# Designing a nanobody against ClpS

The target is ClpS from Bacteroidota, an adaptor protein that delivers substrates to the ATP-dependent Clp protease. The site considered here is made up of a short stretch of strand, the loop that follows it, and neighbouring helices.

Target sequence: MAFEYQTDTKTLVLEELTSLKSIVLYNDDVNTFDWVIESLMQVCGHTAEQAEQCAWITHLKGKCEVKNGTYEELEPMCTELLNRGLSAEIH

Starting nanobody (VHH) sequence: EVQLVESGGGLVQPGRSLTLSCAASGSSSDLNTMGWYRQAPGKQRELVAAINGGRTKYADSVKGRFTISRDNAKNSIYLQMNSLRPEDTALYYCARTELFNADVAYWGQGTQVTVSS

Residues are numbered sequentially along each chain, not by an antibody convention. On the target, the loop runs from Asn27 to Thr32, and the helical part of the site includes Phe33, Asp34, Trp56, His59 and Leu60.

Nothing here is measured in a lab: the structures are predicted, and each effect is judged by computation. Every round starts from the running best and is compared with it.

## Round 1: T33N

What happens when Thr33, in the binder's CDR1 loop, becomes asparagine? The replacement is predicted to be very harmful, so the starting design stays.

Thr33 rests against target Trp56 and His59 and hydrogen-bonds to the histidine. With asparagine, the nanobody cannot be placed reliably on the target. Both side chains are polar, which suggests that threonine's compact shape or the position of its hydroxyl matters.

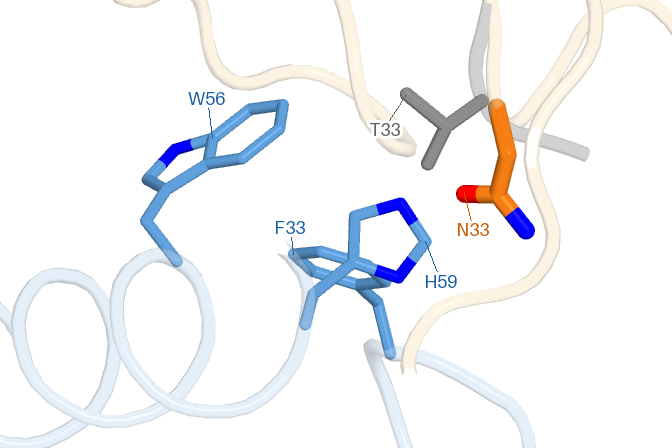
T33N laid onto the earlier pose, with the old side chain in gray, the new one in orange, and target Phe33, Trp56 and His59 in blue. In every panel, a dashed line is a polar contact in that particular model; the description keeps to bonds found in a majority of the models.

## Round 2: L31D

How does the design fare with aspartate in place of CDR1's Leu31? Predicted binding is greatly improved, and this becomes the running best.

Both residues touch target Thr32, and Asp31 also brings its negative charge near that of target Asp34, normally a drawback. Elsewhere, binder Ala102 gains contact with target Asn27 and loses a backbone hydrogen bond to target His59. These contacts do not explain so large a gain.

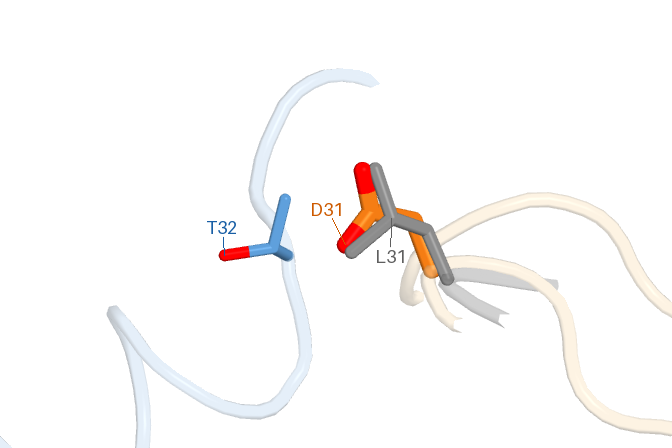
L31D beside target Thr32.

## Round 3: F100L

What does leucine do in place of Phe100, in the binder's CDR3? It is predicted to be strongly deleterious and is not kept.

Phe100 reaches among target Leu25, Phe33, Val36, Ala55, Thr58 and His59, while its backbone pairs with target Asp28 and Asn31. Leucine occupies the same pocket but no longer packs against Leu25, Ala55 or His59, and the backbone bond to Asp28 disappears. In this design, the smaller side chain seems to fill the pocket less well.

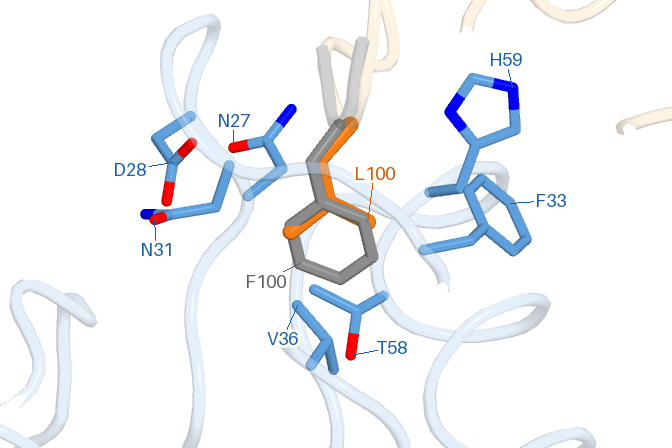
F100L among target Asn27, Asp28, Asn31, Phe33, Val36, Thr58 and His59.

## Round 4: K57M

What follows when Lys57, in the binder's CDR2, becomes methionine? Predicted binding is reduced, and lysine stays.

Lys57 lies against target Trp56. Methionine, similarly long but uncharged, keeps that contact and also reaches target Leu60. The contacts offer no clear reason for the decline, a reminder that extra hydrophobic contact need not improve a design.

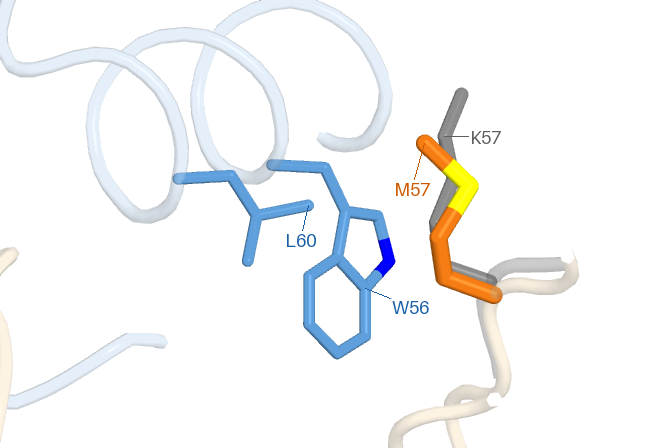
K57M near target Trp56 and Leu60.

## Round 5: T33R

How does arginine compare with the binder's Thr33? It is predicted to be very harmful, and the running best stands.

No dependable binding arrangement emerges. Arginine can stack on aromatic rings and donate hydrogen bonds, but it is probably too long for the space that threonine occupies beside target Trp56 and His59.

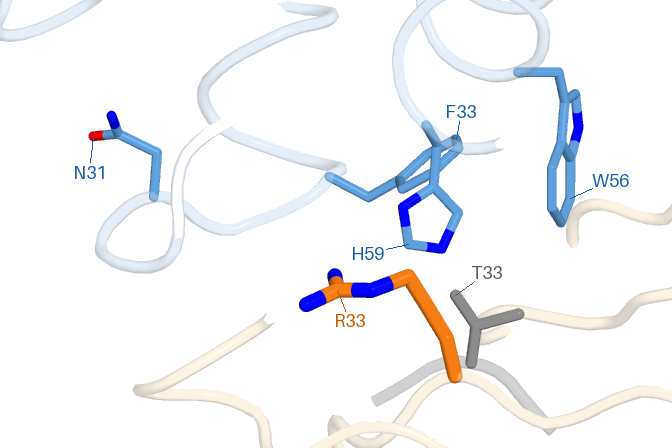
T33R laid onto the earlier pose, with target Asn31, Phe33, Trp56 and His59.

## Round 6: T33F

And if the binder's Thr33 becomes phenylalanine? Predicted binding is sharply reduced, so threonine is retained.

An aromatic ring might seem a natural partner for target Trp56 and His59, yet the modelled complex becomes uncertain. Phenylalanine adds bulk and cannot reproduce threonine's hydrogen bond to His59, and either difference could be responsible.

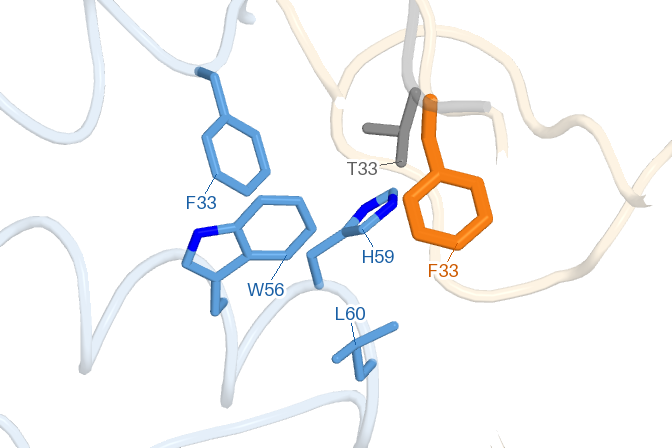
T33F with target Phe33, Trp56, His59 and Leu60.

## Round 7: A102G

What comes of trimming CDR3's Ala102 to glycine? The replacement is predicted to be beneficial and joins L31D in the running best.

Ala102 touches target Asn27 and has a backbone hydrogen bond with it. Gly102 instead bonds through its backbone to target His59. Nearby, binder Phe100 gains a backbone hydrogen bond to His59 while binder Asn101 loses one, and Phe100 gives up its packing against target Leu25 and Asp28. Glycine's small size and flexibility may let the loop settle more comfortably against the histidine.

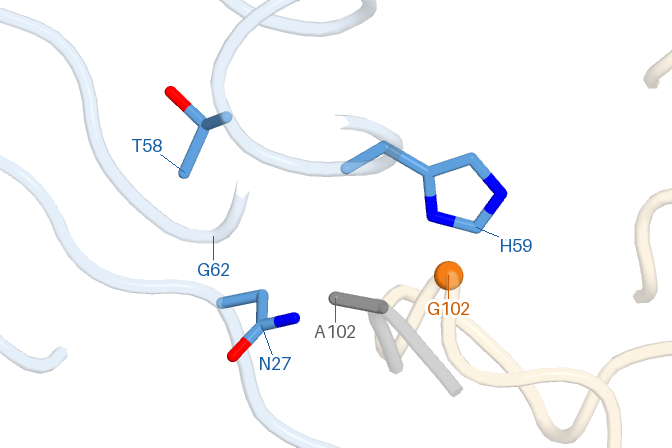
A102G with target Asn27, Thr58, His59 and Gly62.

## Round 8: R55K and L99V

What if CDR2's Arg55 becomes lysine while CDR3's Leu99 becomes valine? Together they are predicted to be strongly deleterious, and neither is carried forward.

Arg55 forms a salt bridge with target Asp34 and lies against target Phe33, Ile37, Glu52 and Trp56. Lysine preserves the salt bridge but loses the aromatic contacts, which arginine's flat guanidinium group is better shaped to make. Meanwhile, Val99 touches target Asn31 and Thr32, whereas Leu99 touches Asp29 and Val30. Either replacement, or both, could account for the loss.

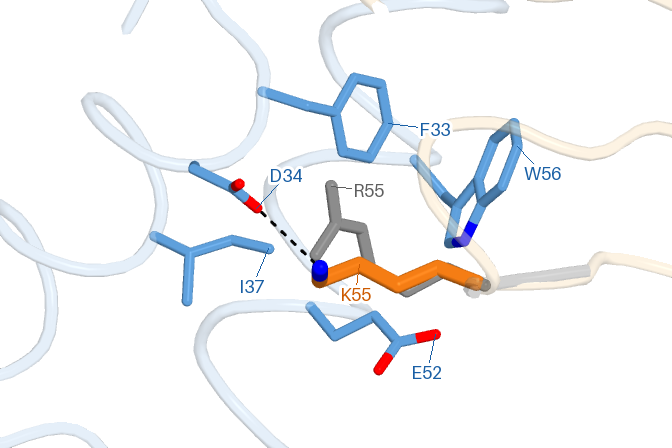
R55K with target Phe33, Asp34, Ile37, Glu52 and Trp56.

## Round 9: F100L

How does leucine in place of Phe100 fare now that the binder carries Gly102? Predicted binding is essentially unchanged, and the running best keeps phenylalanine.

Leucine makes the same contacts as in round 3, and binder Lys57 now reaches target Leu60. The comparison has shifted, however: alongside Gly102, Phe100 already lacks its contact with target Leu25, so there may be less to lose. The two parent designs differ only at position 102, showing how much a replacement's predicted effect can depend on a neighbour.

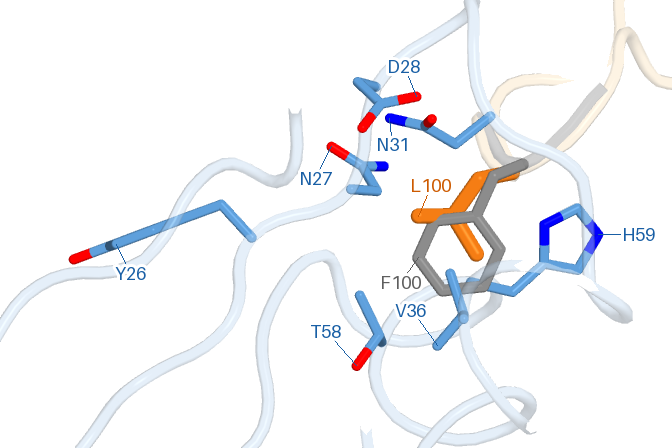
F100L with target Tyr26, Asn27, Asp28, Asn31, Val36, Thr58 and His59.

## Round 10: T97S and E98T

What is the effect of changing Thr97 to serine and Glu98 to threonine, both in CDR3? The pair is predicted to be helpful, and both enter the running best.

Thr97 sits against target His59, which serine only grazes. Glu98 hardly reaches target Asp28 and Asp29, whereas Thr98 makes proper contact with Asp29. Removing a negative charge beside this acidic loop is a plausible benefit, although the two replacements cannot be credited separately.

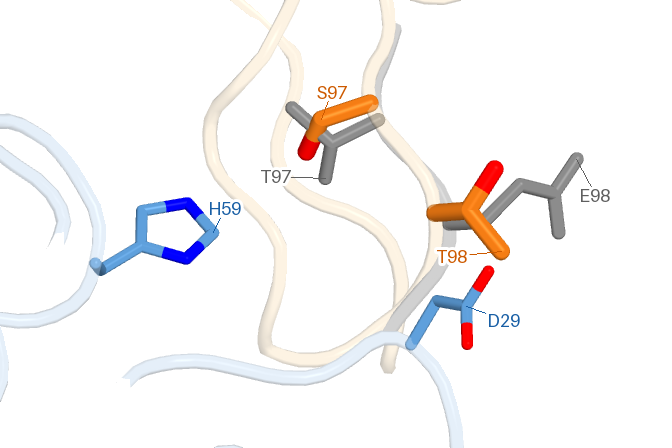
T97S and E98T with target Asp29 and His59.

## Round 11: S97F

Suppose the binder's new Ser97 becomes phenylalanine: what then? Predicted binding is greatly reduced, and serine stays.

The ring reaches target His59 and Leu60, but contacts shift along CDR3. Binder Thr98 comes away from target Asp29, binder Asn101 stops packing against target Asp28, and binder Gly102 loses a hydrogen bond to His59. Making room for the ring appears to disturb the rest of the loop.

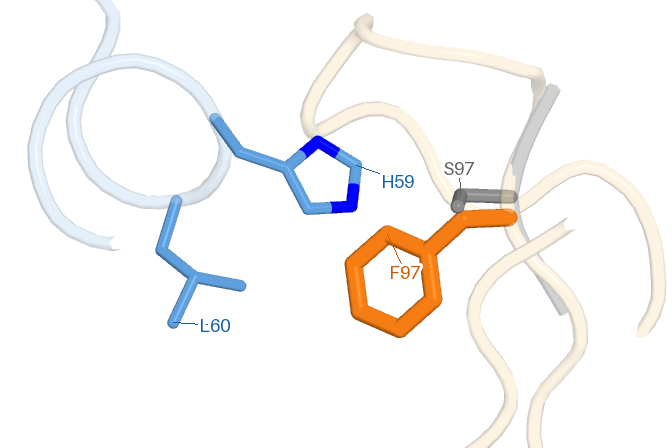
S97F beside target His59 and Leu60.

## Round 12: T33L

What does leucine do in place of the binder's Thr33? It is predicted to be highly deleterious and is set aside.

Once more, the nanobody has no trustworthy position on the target. Polar, charged, aromatic and aliphatic replacements have now behaved alike. All are larger than threonine and lack its hydroxyl, consistent with a tight space beside target Trp56 and a useful hydrogen bond to target His59.

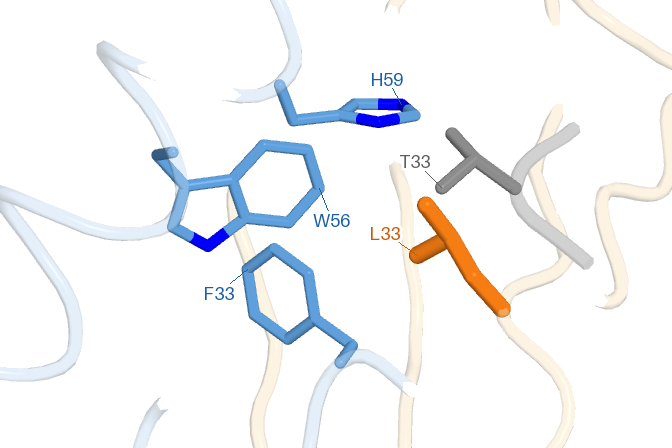
T33L with target Phe33, Trp56 and His59.

## Round 13: R55Y

How does tyrosine serve in place of CDR2's Arg55? The replacement is predicted to be harmful, so arginine remains.

Tyrosine covers the same target residues, Phe33, Ile37, Glu52 and Trp56, but offers target Asp34 a hydrogen bond instead of a salt bridge. Losing the charge pairing may be the cost, though several CDR3 contacts also shift. Read alongside round 8, this suggests that arginine suits the position by combining charge with a broad, flat surface.

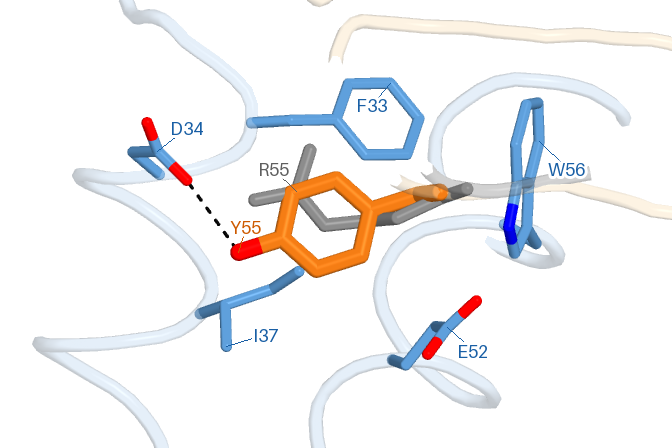
R55Y with target Phe33, Asp34, Ile37, Glu52 and Trp56.

## Round 14: N52W

What happens when CDR2's Asn52 becomes tryptophan? Predicted binding is severely reduced, and the replacement is dropped.

Asn52 nestles against target Phe33 and Trp56. The tryptophan variant gives no reliable complex from which to read contacts, but its much larger side chain probably cannot fit against those rings.

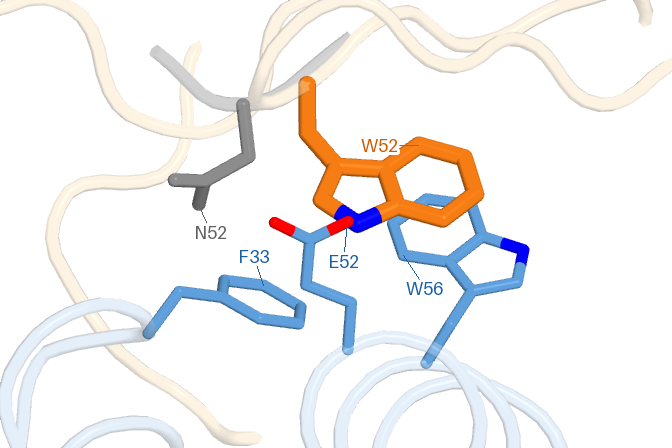
N52W with target Phe33, Glu52 and Trp56.

## Round 15: G102N

How does the design respond to asparagine in place of CDR3's Gly102? This is predicted to be very harmful, and glycine is kept.

Asparagine hydrogen-bonds to target Asn27 and touches target Leu60, but glycine's backbone bonds to target His59 are lost. Alanine here also contacts Asn27 and also trails glycine. A close backbone approach to His59 thus seems more valuable than what either side chain adds.

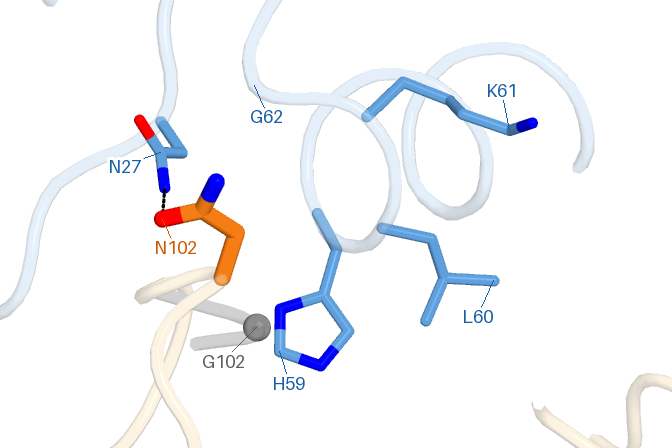
G102N with target Asn27, His59, Leu60, Lys61 and Gly62.

## Round 16: D31T and N52F

What results from pairing threonine at CDR1's Asp31 with phenylalanine at CDR2's Asn52? The combination is predicted to be strongly deleterious, leaving the running best as it is.

Asp31 touches target Thr32, and Asn52 touches target Phe33 and Trp56, but the variant's placement is too uncertain for a comparison. Crowding at position 52 would agree with round 14, although losing Asp31 could also contribute.

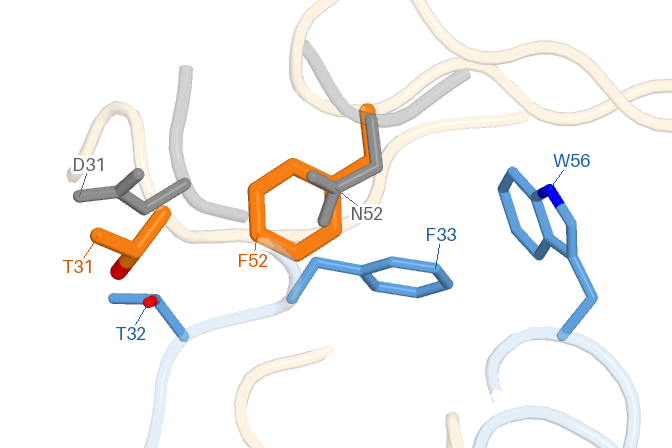
D31T and N52F laid onto the earlier pose, with target Thr32, Phe33 and Trp56.

## Round 17: T98E and N101D

What if, in CDR3, Thr98 returns to glutamate and Asn101 becomes aspartate? Predicted binding is reduced, and neither replacement is adopted.

Glu98 only brushes target Asp29, against which threonine sits. Asp101 preserves asparagine's hydrogen bonds with target Asn27 and Asp28 but puts a negative charge close to Asp29. Repulsion from the acidic loop would fit both this result and round 10, though each replacement's share is unknown.

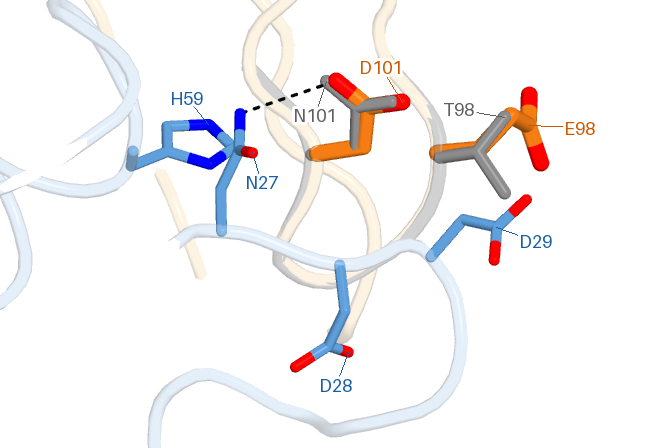
T98E and N101D with target Asn27, Asp28, Asp29 and His59.

## Round 18: T56V

What does valine do in place of CDR2's Thr56? It is predicted to be neutral, and the running best retains threonine.

The two side chains have similar shapes, and both make only glancing contact with target Glu52 and Trp56. The hydroxyl apparently contributes little at this edge of the interface.

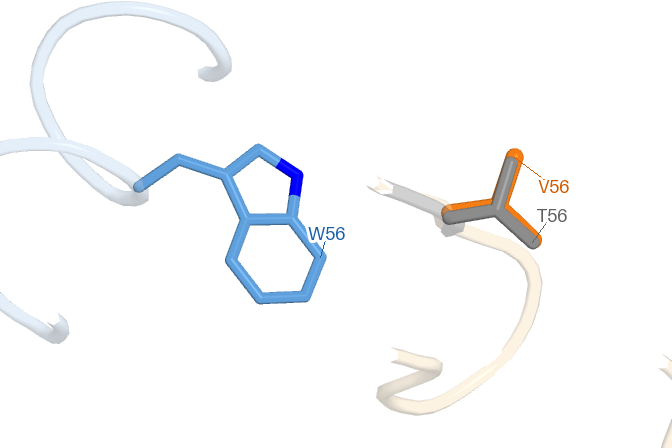
T56V near target Trp56.

## The resulting design

The overall best is the design from round 10, carrying L31D, T97S, E98T and A102G. Its predicted binding is greatly improved over the start, and its interface is modelled with confidence.

Final sequence: EVQLVESGGGLVQPGRSLTLSCAASGSSSDDNTMGWYRQAPGKQRELVAAINGGRTKYADSVKGRFTISRDNAKNSIYLQMNSLRPEDTALYYCARSTLFNGDVAYWGQGTQVTVSS

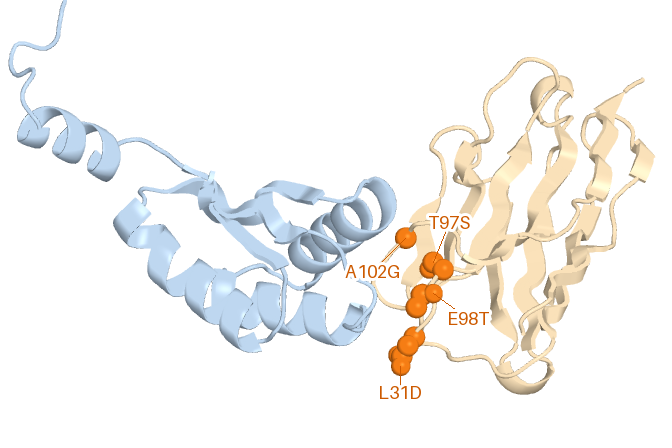
The whole final complex, with the target in pale blue, the binder in pale orange, and side chains that differ from the start as orange spheres.

## What this target wants from a binder

The predictions favor a CDR3 that places a hydrophobic side chain at position 100 among target Phe33, Val36 and Thr58, while its backbone hydrogen-bonds to target Asp28, Asn31 and His59. Phenylalanine is the safer choice, since leucine matches it with Gly102 but not with Ala102. Glycine is preferred at binder position 102, along with the pairing of Ser97 and Thr98, and uncharged residues appear best at 98 and 101, beside the target's acidic loop.

Around target Phe33, Trp56 and His59, they favor the binder's compact, polar Thr33 and Asn52, plus Arg55, which both covers the aromatic surface and pairs with target Asp34. Aspartate is strongly preferred to leucine at binder position 31, for reasons the contacts leave open. Lysine does better than methionine at 57, while 56 accepts threonine or valine.

The predictions argue against larger side chains at binder positions 33, 52, 97 and 102, against adding negative charges together near target Asp29, and against giving up the arginine at 55.